Student: The target is pyridoxamine 5'-phosphate oxidase from Dermatophilaceae.

Target sequence: MSDSSVCLTDAQCWDLLASVEFGRLGYSRQGRVEVVPVNYVAQRLGVDEGRLLFRTAAGGKLMGACAGDVVFEVDEVGEERAWSVMVRGRARELGEREAREVEDLPLRPWFAGEKAHVVVIVPQEVSGRSFVLQRPWRRMKPAQVVPPRNPWG

Starting binder: GPPRTYREFFEAFRARRSSFRRVLASPEEEAEFFRVLGPRIAIRAAETASAEFLREYGKSPDDPPTEEGIRAFLRILRDFLLRLYEILPPR

A model of the two together, with the target as the first chain:
Amino acid sequence: MSDSSVCLTDAQCWDLLASVEFGRLGYSRQGRVEVVPVNYVAQRLGVDEGRLLFRTAAGGKLMGACAGDVVFEVDEVGEERAWSVMVRGRARELGEREAREVEDLPLRPWFAGEKAHVVVIVPQEVSGRSFVLQRPWRRMKPAQVVPPRNPWG
Amino acid sequence: GPPRTYREFFEAFRARRSSFRRVLASPEEEAEFFRVLGPRIAIRAAETASAEFLREYGKSPDDPPTEEGIRAFLRILRDFLLRLYEILPPR
Repeated sequence: MSDSSVCLTDAQCWDLLASVEFGRLGYSRQGRVEVVPVNYVAQRLGVDEGRLLFRTAAGGKLMGACAGDVVFEVDEVGEERAWSVMVRGRARELGEREAREVEDLPLRPWFAGEKAHVVVIVPQEVSGRSFVLQRPWRRMKPAQVVPPRNPWG
Repeated sequence: GPPRTYREFFEAFRARRSSFRRVLASPEEEAEFFRVLGPRIAIRAAETASAEFLREYGKSPDDPPTEEGIRAFLRILRDFLLRLYEILPPR
């Protein structure tokens, strides 16, 4: 017997984070919630541990995330399953030595022509779920153009 | 010509779907993995396994590949793909 959704373990969350290159960073700046797209790398530090890294320009909007708590979310919606992973933590800029230690990771530059800063998100909480998708509208013939009130047949 | 560095090997590996036959036991396993994961996730997984291999084994991307190094990379990648597969397949 299976549930329509399953809580993921921390190890599974990190496997998923390490399989994708794009996510959404949420942070607060002066009481305003911001959400921005980010190309990132998950760096594994253990079977159920890691951190997230991304590049940003000097003085860029994302440097404001380094002043407080952040949330990072990644998801994928496939044909029959979807998953979502959320990391809550704190962001900080890497120093020069630390940035050199990670330079071989596939960290893509966000802005051309400037020396990019490297930001790390240090996790405090990781959570995720996997979902079985039920898409009964995919079984409906095109002549059924009126959405049913309850399409779950 | 044959790759002279790990960087060249990894780039060539990711360039062809058929490279993944080296980590998948059968054509049926290959078809199922690509149906579930798709090429985008498979390629990123290979990038992740490459980085993990280099870090774990203390290698530079510019080092020449050895047979033992390539086998280690392939094992890391297979283990990773199997873990991803267990999260994703529908029941």

Tutor: All structures and binding outcomes here are computed predictions, not measurements.

Student: Is Phe80→Pro in the binder good or bad for binding?

Tutor: Bad, by prediction. Phe80 rests against the target's Asp15 and Ala18, while the proline design cannot be placed reliably. Proline removes the ring and probably disturbs the binder's fifth helix.

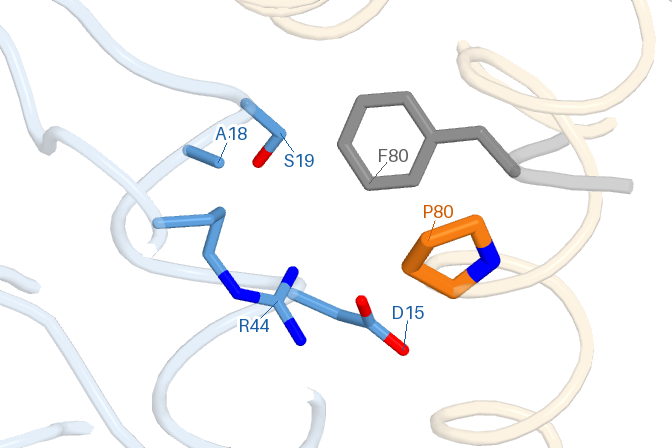
Phe80→Pro overlaid on the earlier pose, with the old side chain gray, the new one orange, and target Asp15, Ala18, Ser19 and Arg44 blue. Dashes in these pictures mark polar contacts in a single prediction; the text goes by what most predictions agree on, which may be fewer bonds.

Student: Judge Ala42→Met: does binding drop?

Tutor: No, predicted binding climbs, making this the current lead. Neither residue, on the fourth helix, keeps contact with the target. Binder Arg44 gains a hydrogen bond to target Pro106's backbone, so the benefit may be indirect.

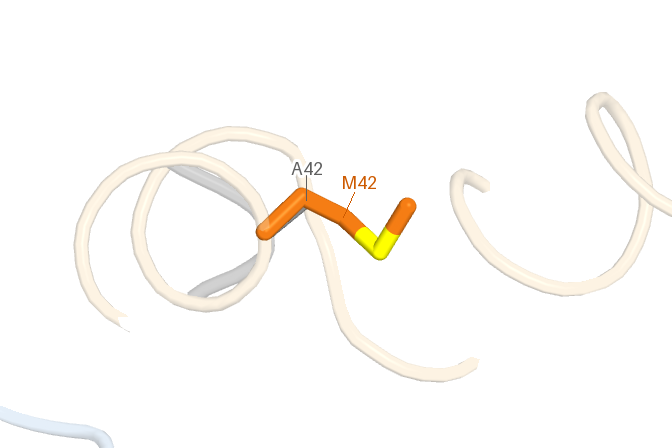
Ala42→Met, with no target residue near enough to show.

Student: Does Ala31→Glu/Ile41→Arg push affinity up or down?

Tutor: Far up, in the predictions, and both swaps join the current lead. On the fourth helix, Ile41 touches target Val20; arginine instead hydrogen-bonds to target Ser19 and forms a salt bridge with Glu76. Binder Arg44 loses its new bond. Position 31 has no stable contact either way, so arginine is the likelier contributor, though the swaps aren't separated.

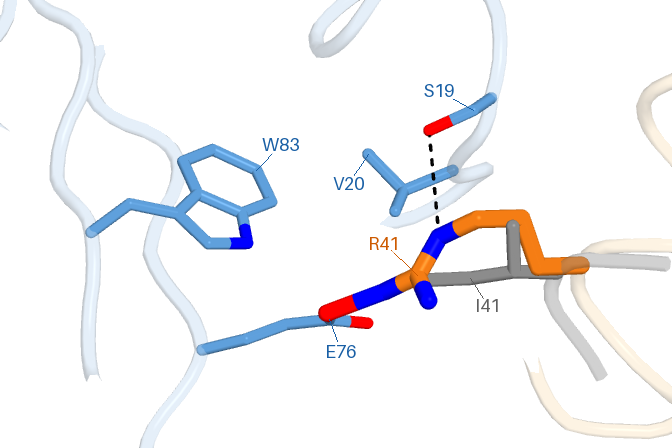
Ile41→Arg beside target Ser19, Val20, Glu76 and Trp83.

Student: Would Phe80→Gln hurt how this binder sticks?

Tutor: Yes, it's predicted to hurt badly. The ring covers Asp15, Ala18 and Ser19 on a target helix, whereas glutamine holds no lasting contact. That surface seems to need a broad, nonpolar partner.

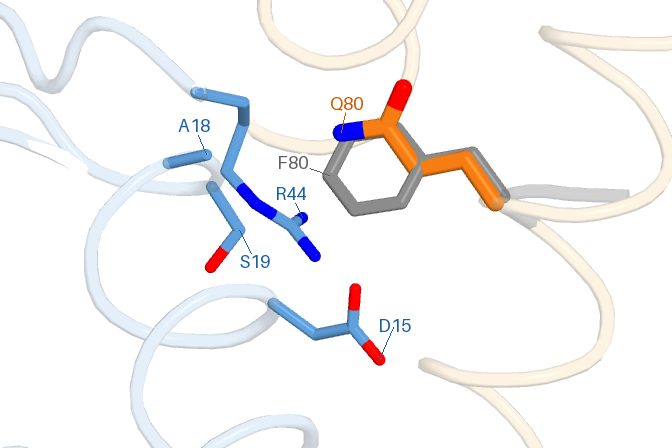
Phe80→Gln near target Asp15, Ala18, Ser19 and Arg44.

Student: Is Arg41→Tyr/Ser50→Glu better, worse, or the same as the current lead?

Tutor: Much worse, as modelled. Tyrosine lies against target Ser19, Val20 and Glu76 but lacks arginine's salt bridge and hydrogen bond. Binder Arg44 regains its bond to target Pro106, and position 50 has no stable contact before or after. Losing the charge pair may explain it, but Glu50 could share the blame.

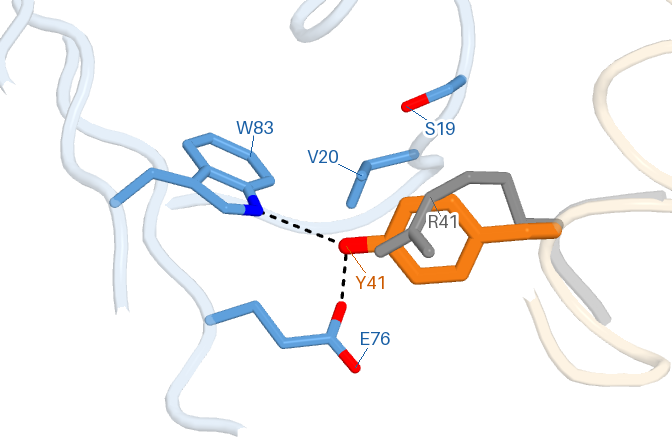
Arg41→Tyr beside target Ser19, Val20, Glu76 and Trp83.

Student: Would Thr48→Asn hurt the binder's grip?

Tutor: Yes, it's expected to weaken binding. Thr48, on the fourth helix, hydrogen-bonds to target Ala18's backbone; asparagine merely leans on that residue. Threonine's hydroxyl apparently has the geometry this bond needs.

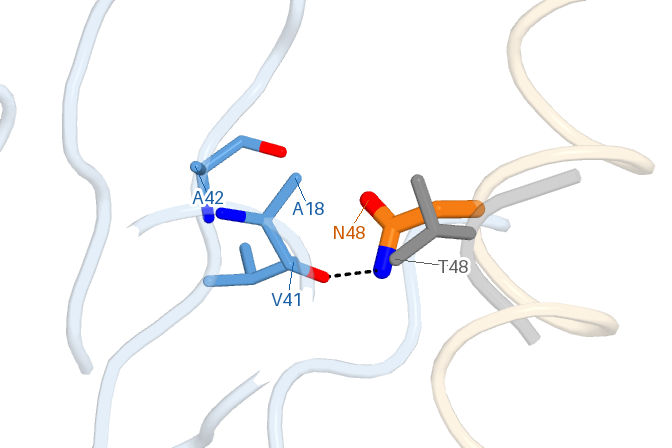
Thr48→Asn near target Ala18, Val41 and Ala42.

Student: Good or bad for binding: Leu84→Met?

Tutor: Very bad, by prediction. Both side chains reach from the fifth helix to target Asp15, Leu16 and Ser19, so the contacts don't explain it. Perhaps branched leucine fits more snugly than flexible methionine.

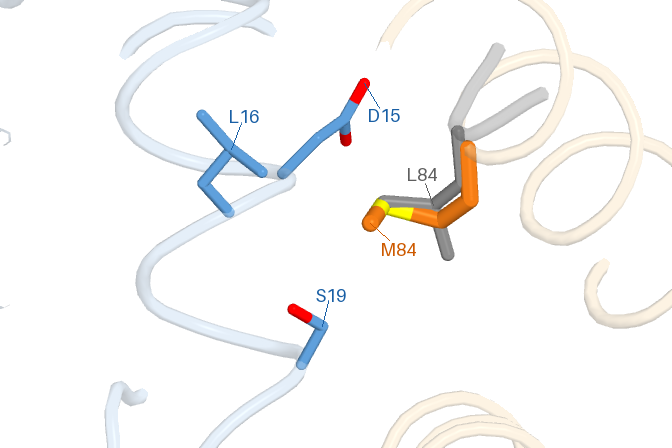
Leu84→Met against target Asp15, Leu16 and Ser19.

Student: Does binding drop with Arg55→Ile/Arg83→Leu?

Tutor: Yes, predicted binding drops steeply. In the current lead, Arg83 forms a salt bridge with target Asp15, and Arg55 grazes target Gln43, Arg44 and Leu45. The new design has no dependable pose. Losing the bridge is a plausible cause, but neither swap is isolated.

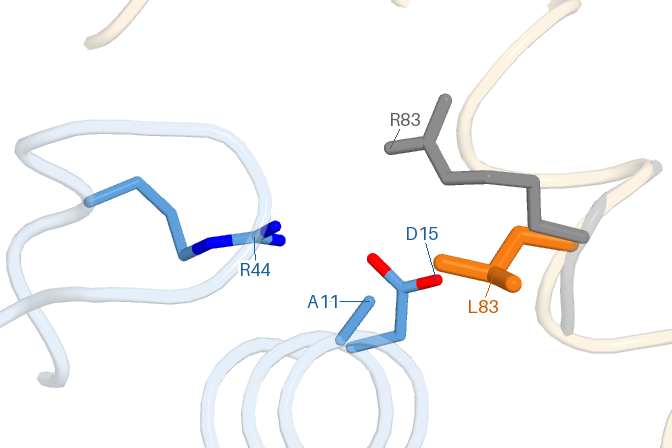
Arg83→Leu overlaid on the earlier pose, near target Ala11, Asp15 and Arg44.

Student: In your opinion, does Ala51→Gln move affinity up or down?

Tutor: Neither direction, the predictions suggest. Alanine brushes Leu105 in a target loop; glutamine sits against it and hydrogen-bonds to neighboring Asp104's backbone. The cost of ordering a flexible side chain may cancel that gain. Ala51 stays.

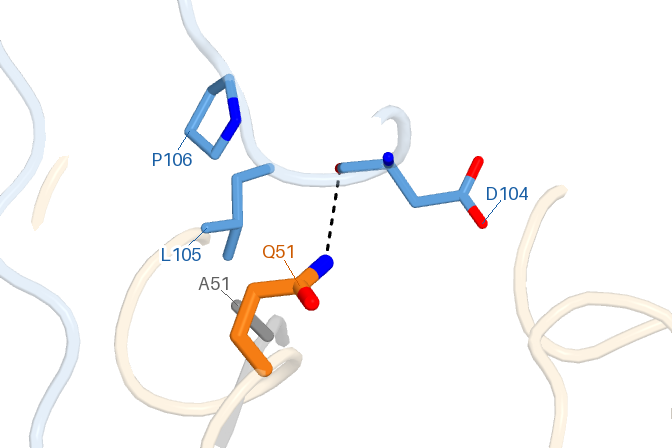
Ala51→Gln beside target Asp104, Leu105 and Pro106.

Student: Would Arg41→Asn make the binder stick less well?

Tutor: Yes, it's predicted to hurt. Asparagine hydrogen-bonds to target Glu76 but gives up the salt bridge and the Ser19 contacts, and binder Leu88 loses target Leu16. This lone swap suggests that arginine's charge and reach matter.

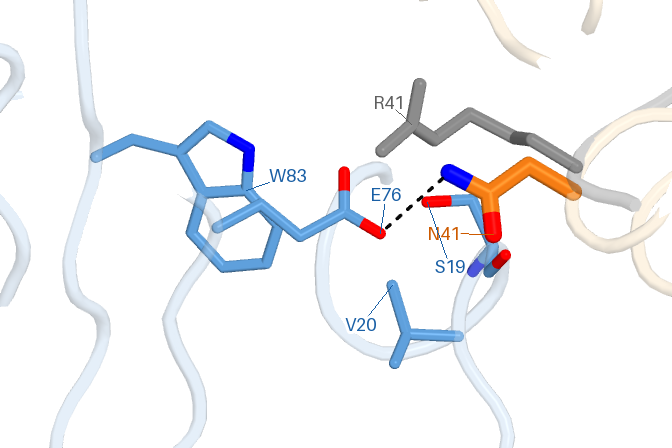
Arg41→Asn near target Ser19, Val20, Glu76 and Trp83.

Student: How does Arg44→Tyr/Leu88→Tyr compare with the current lead?

Tutor: Worse, as computed. On the fourth helix, Tyr44 still covers target Ser19, Val20 and Glu21 and adds Pro106, but loses arginine's hydrogen bonds to the Val20 and Tyr40 backbones. On the fifth, Tyr88 keeps target Leu16 and Trp83 and adds hydrogen bonds to Glu76 and Trp83. This design alone can't show which swap costs more.

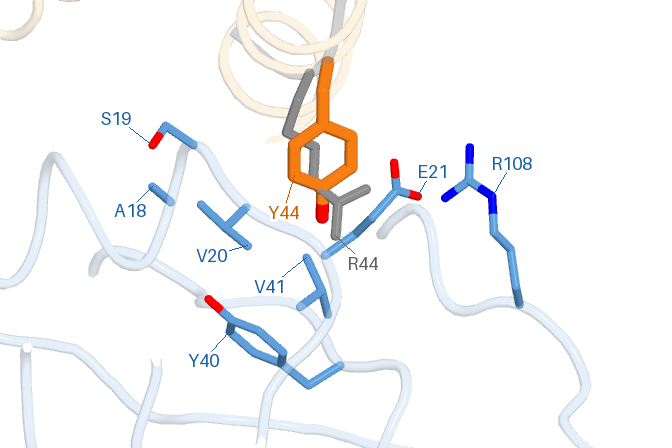
Arg44→Tyr among target Ser19, Val20, Glu21, Tyr40 and Arg108.

Student: Would Glu52→Lys/Phe80→Pro loosen the grip?

Tutor: Yes, it's expected to weaken binding greatly. Either residue at binder position 52 touches target Arg44. Proline only skims target Asp15, giving up Ala18 and Ser19, and the binder's own Arg44 loses its bond to target Val20. That fits the earlier Phe80 losses, though placing lysine beside an arginine may contribute.

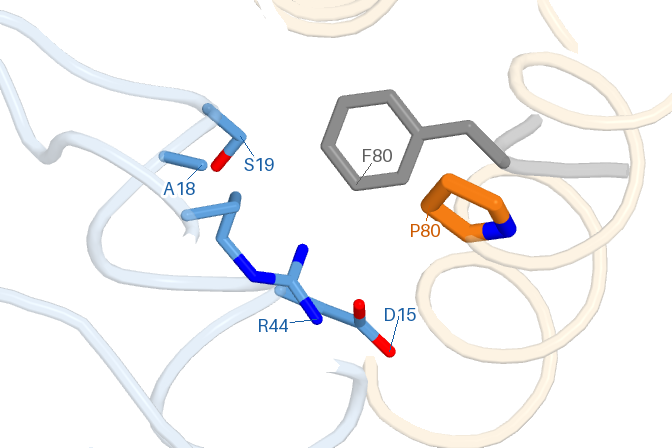
Phe80→Pro near target Asp15, Ala18, Ser19 and Arg44.

Student: Is Glu47→Tyr good or bad for binding?

Tutor: Neither, by prediction, so Glu47 stays. This fourth-helix position keeps target Pro106 and trades a salt bridge with Arg108 for contact with Leu105, while binder Pro61 leaves target Asp104. The ring's packing may offset those losses.

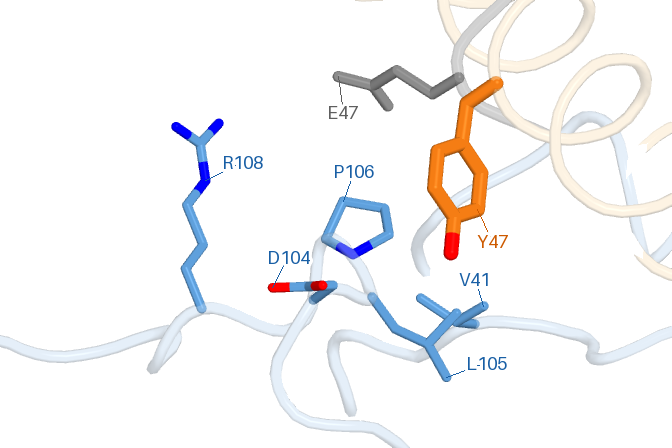
Glu47→Tyr near target Asp104, Leu105, Pro106 and Arg108.

Student: Judge Arg44→Tyr alone: does binding drop?

Tutor: No, predicted binding holds steady, and the current lead stands. The bonds to target Val20 and Tyr40 vanish again, perhaps balanced by touching Pro106 and removing a positive charge near Arg108. This points to Leu88→Tyr as the liability in the earlier pair, at least alongside Tyr44.

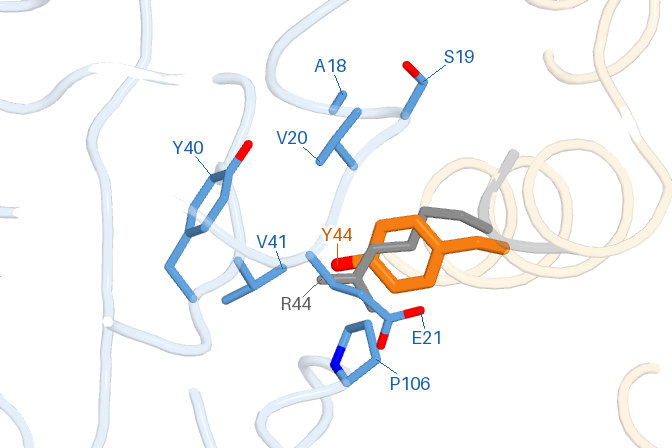
Arg44→Tyr among target Ser19, Val20, Glu21, Tyr40 and Pro106.

Student: Is Pro89→Lys better, worse, or the same?

Tutor: Better, as modelled, and it becomes the current lead. Both residues, in the binder's tail loop, only graze target Arg81, so the contacts leave the gain unexplained.

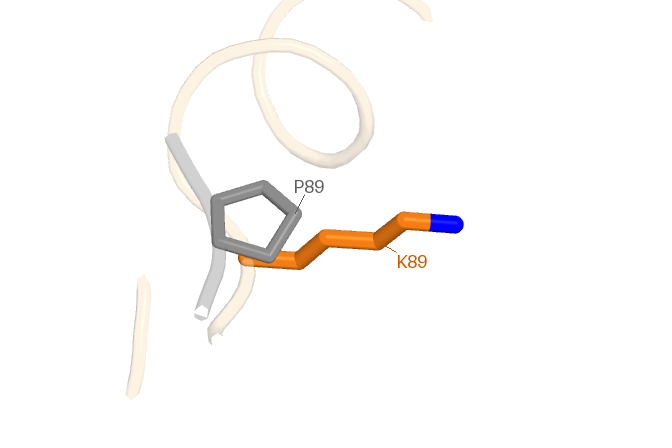
Pro89→Lys, with no target residue near enough to show.

Student: Would Arg55→Glu hurt the binder's hold?

Tutor: No, binding is expected to stay level. Arg55, on the fourth helix, now hydrogen-bonds to target Arg44's backbone and rests on Leu45. Glutamate keeps neither contact, so both seem dispensable. The swap isn't kept.

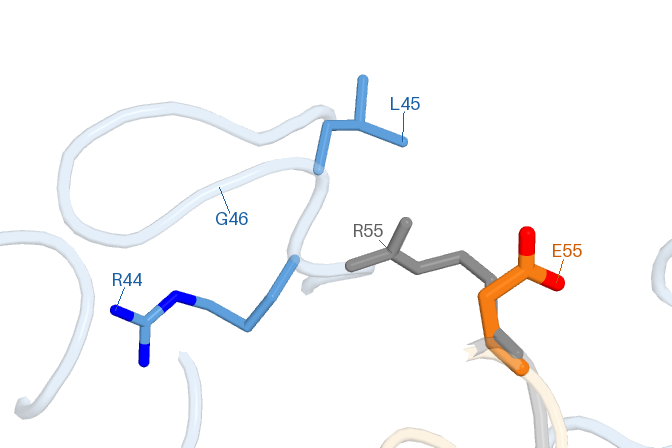
Arg55→Glu near target Arg44, Leu45 and Gly46.

Student: Does Leu84→Tyr send affinity up or down?

Tutor: Far down, in the predictions. Tyrosine keeps target Asp15 and Ser19 but loses Leu16, and binder Phe80 comes away from target Asp15 and Ala18. The ring may be too bulky; together with methionine's result, this suggests a site suited to leucine's shape.

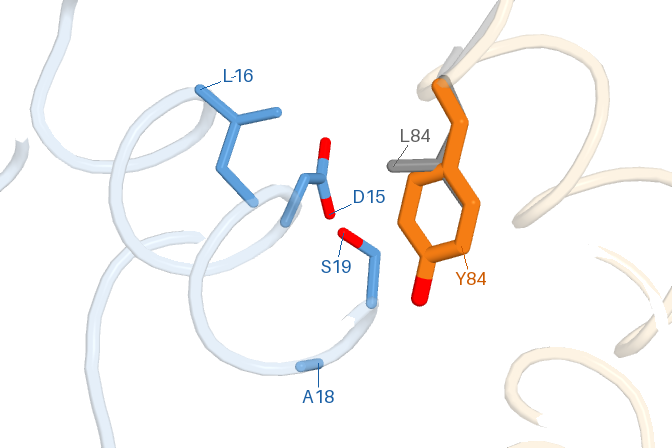
Leu84→Tyr near target Asp15, Leu16, Ala18 and Ser19.

Student: Which design is best overall?

Tutor: The one carrying Ala31→Glu/Ile41→Arg/Ala42→Met/Pro89→Lys. It is predicted to bind far better than the start, with a confidently modelled interface.

Its sequence: GPPRTYREFFEAFRARRSSFRRVLASPEEEEEFFRVLGPRRMIRAAETASAEFLREYGKSPDDPPTEEGIRAFLRILRDFLLRLYEILKPR

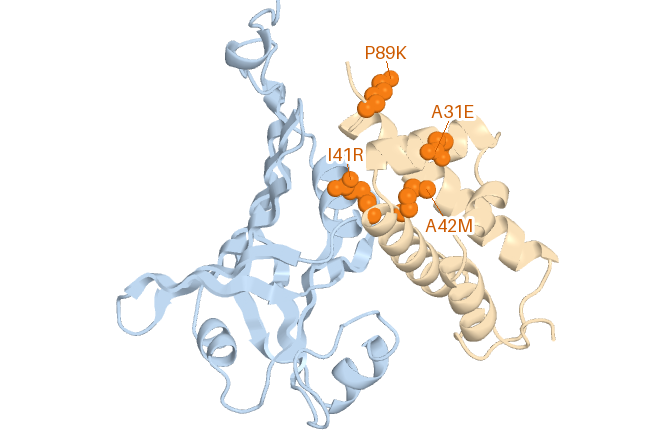
The final complex, with the target pale blue, the binder pale orange, and side chains changed from the start as orange spheres.

Student: What does this target want from a binder?

Tutor: The predictions favor closely fitted nonpolar side chains against the target helix from Asp15 to Ser19: phenylalanine at binder position 80 and leucine at 84, probably also at 88. Around these, they favor a long, positive Arg41 reaching target Ser19 and Glu76, Thr48 bonding to target Ala18's backbone, and possibly Arg83 pairing with target Asp15. Met42 and Lys89 help without firm contacts of their own, while binder positions 44, 47, 51 and 55 each tolerate the lone swap tried.

They argue against proline or glutamine at 80, methionine or tyrosine at 84, asparagine at 48, and giving up the positive charge at 41.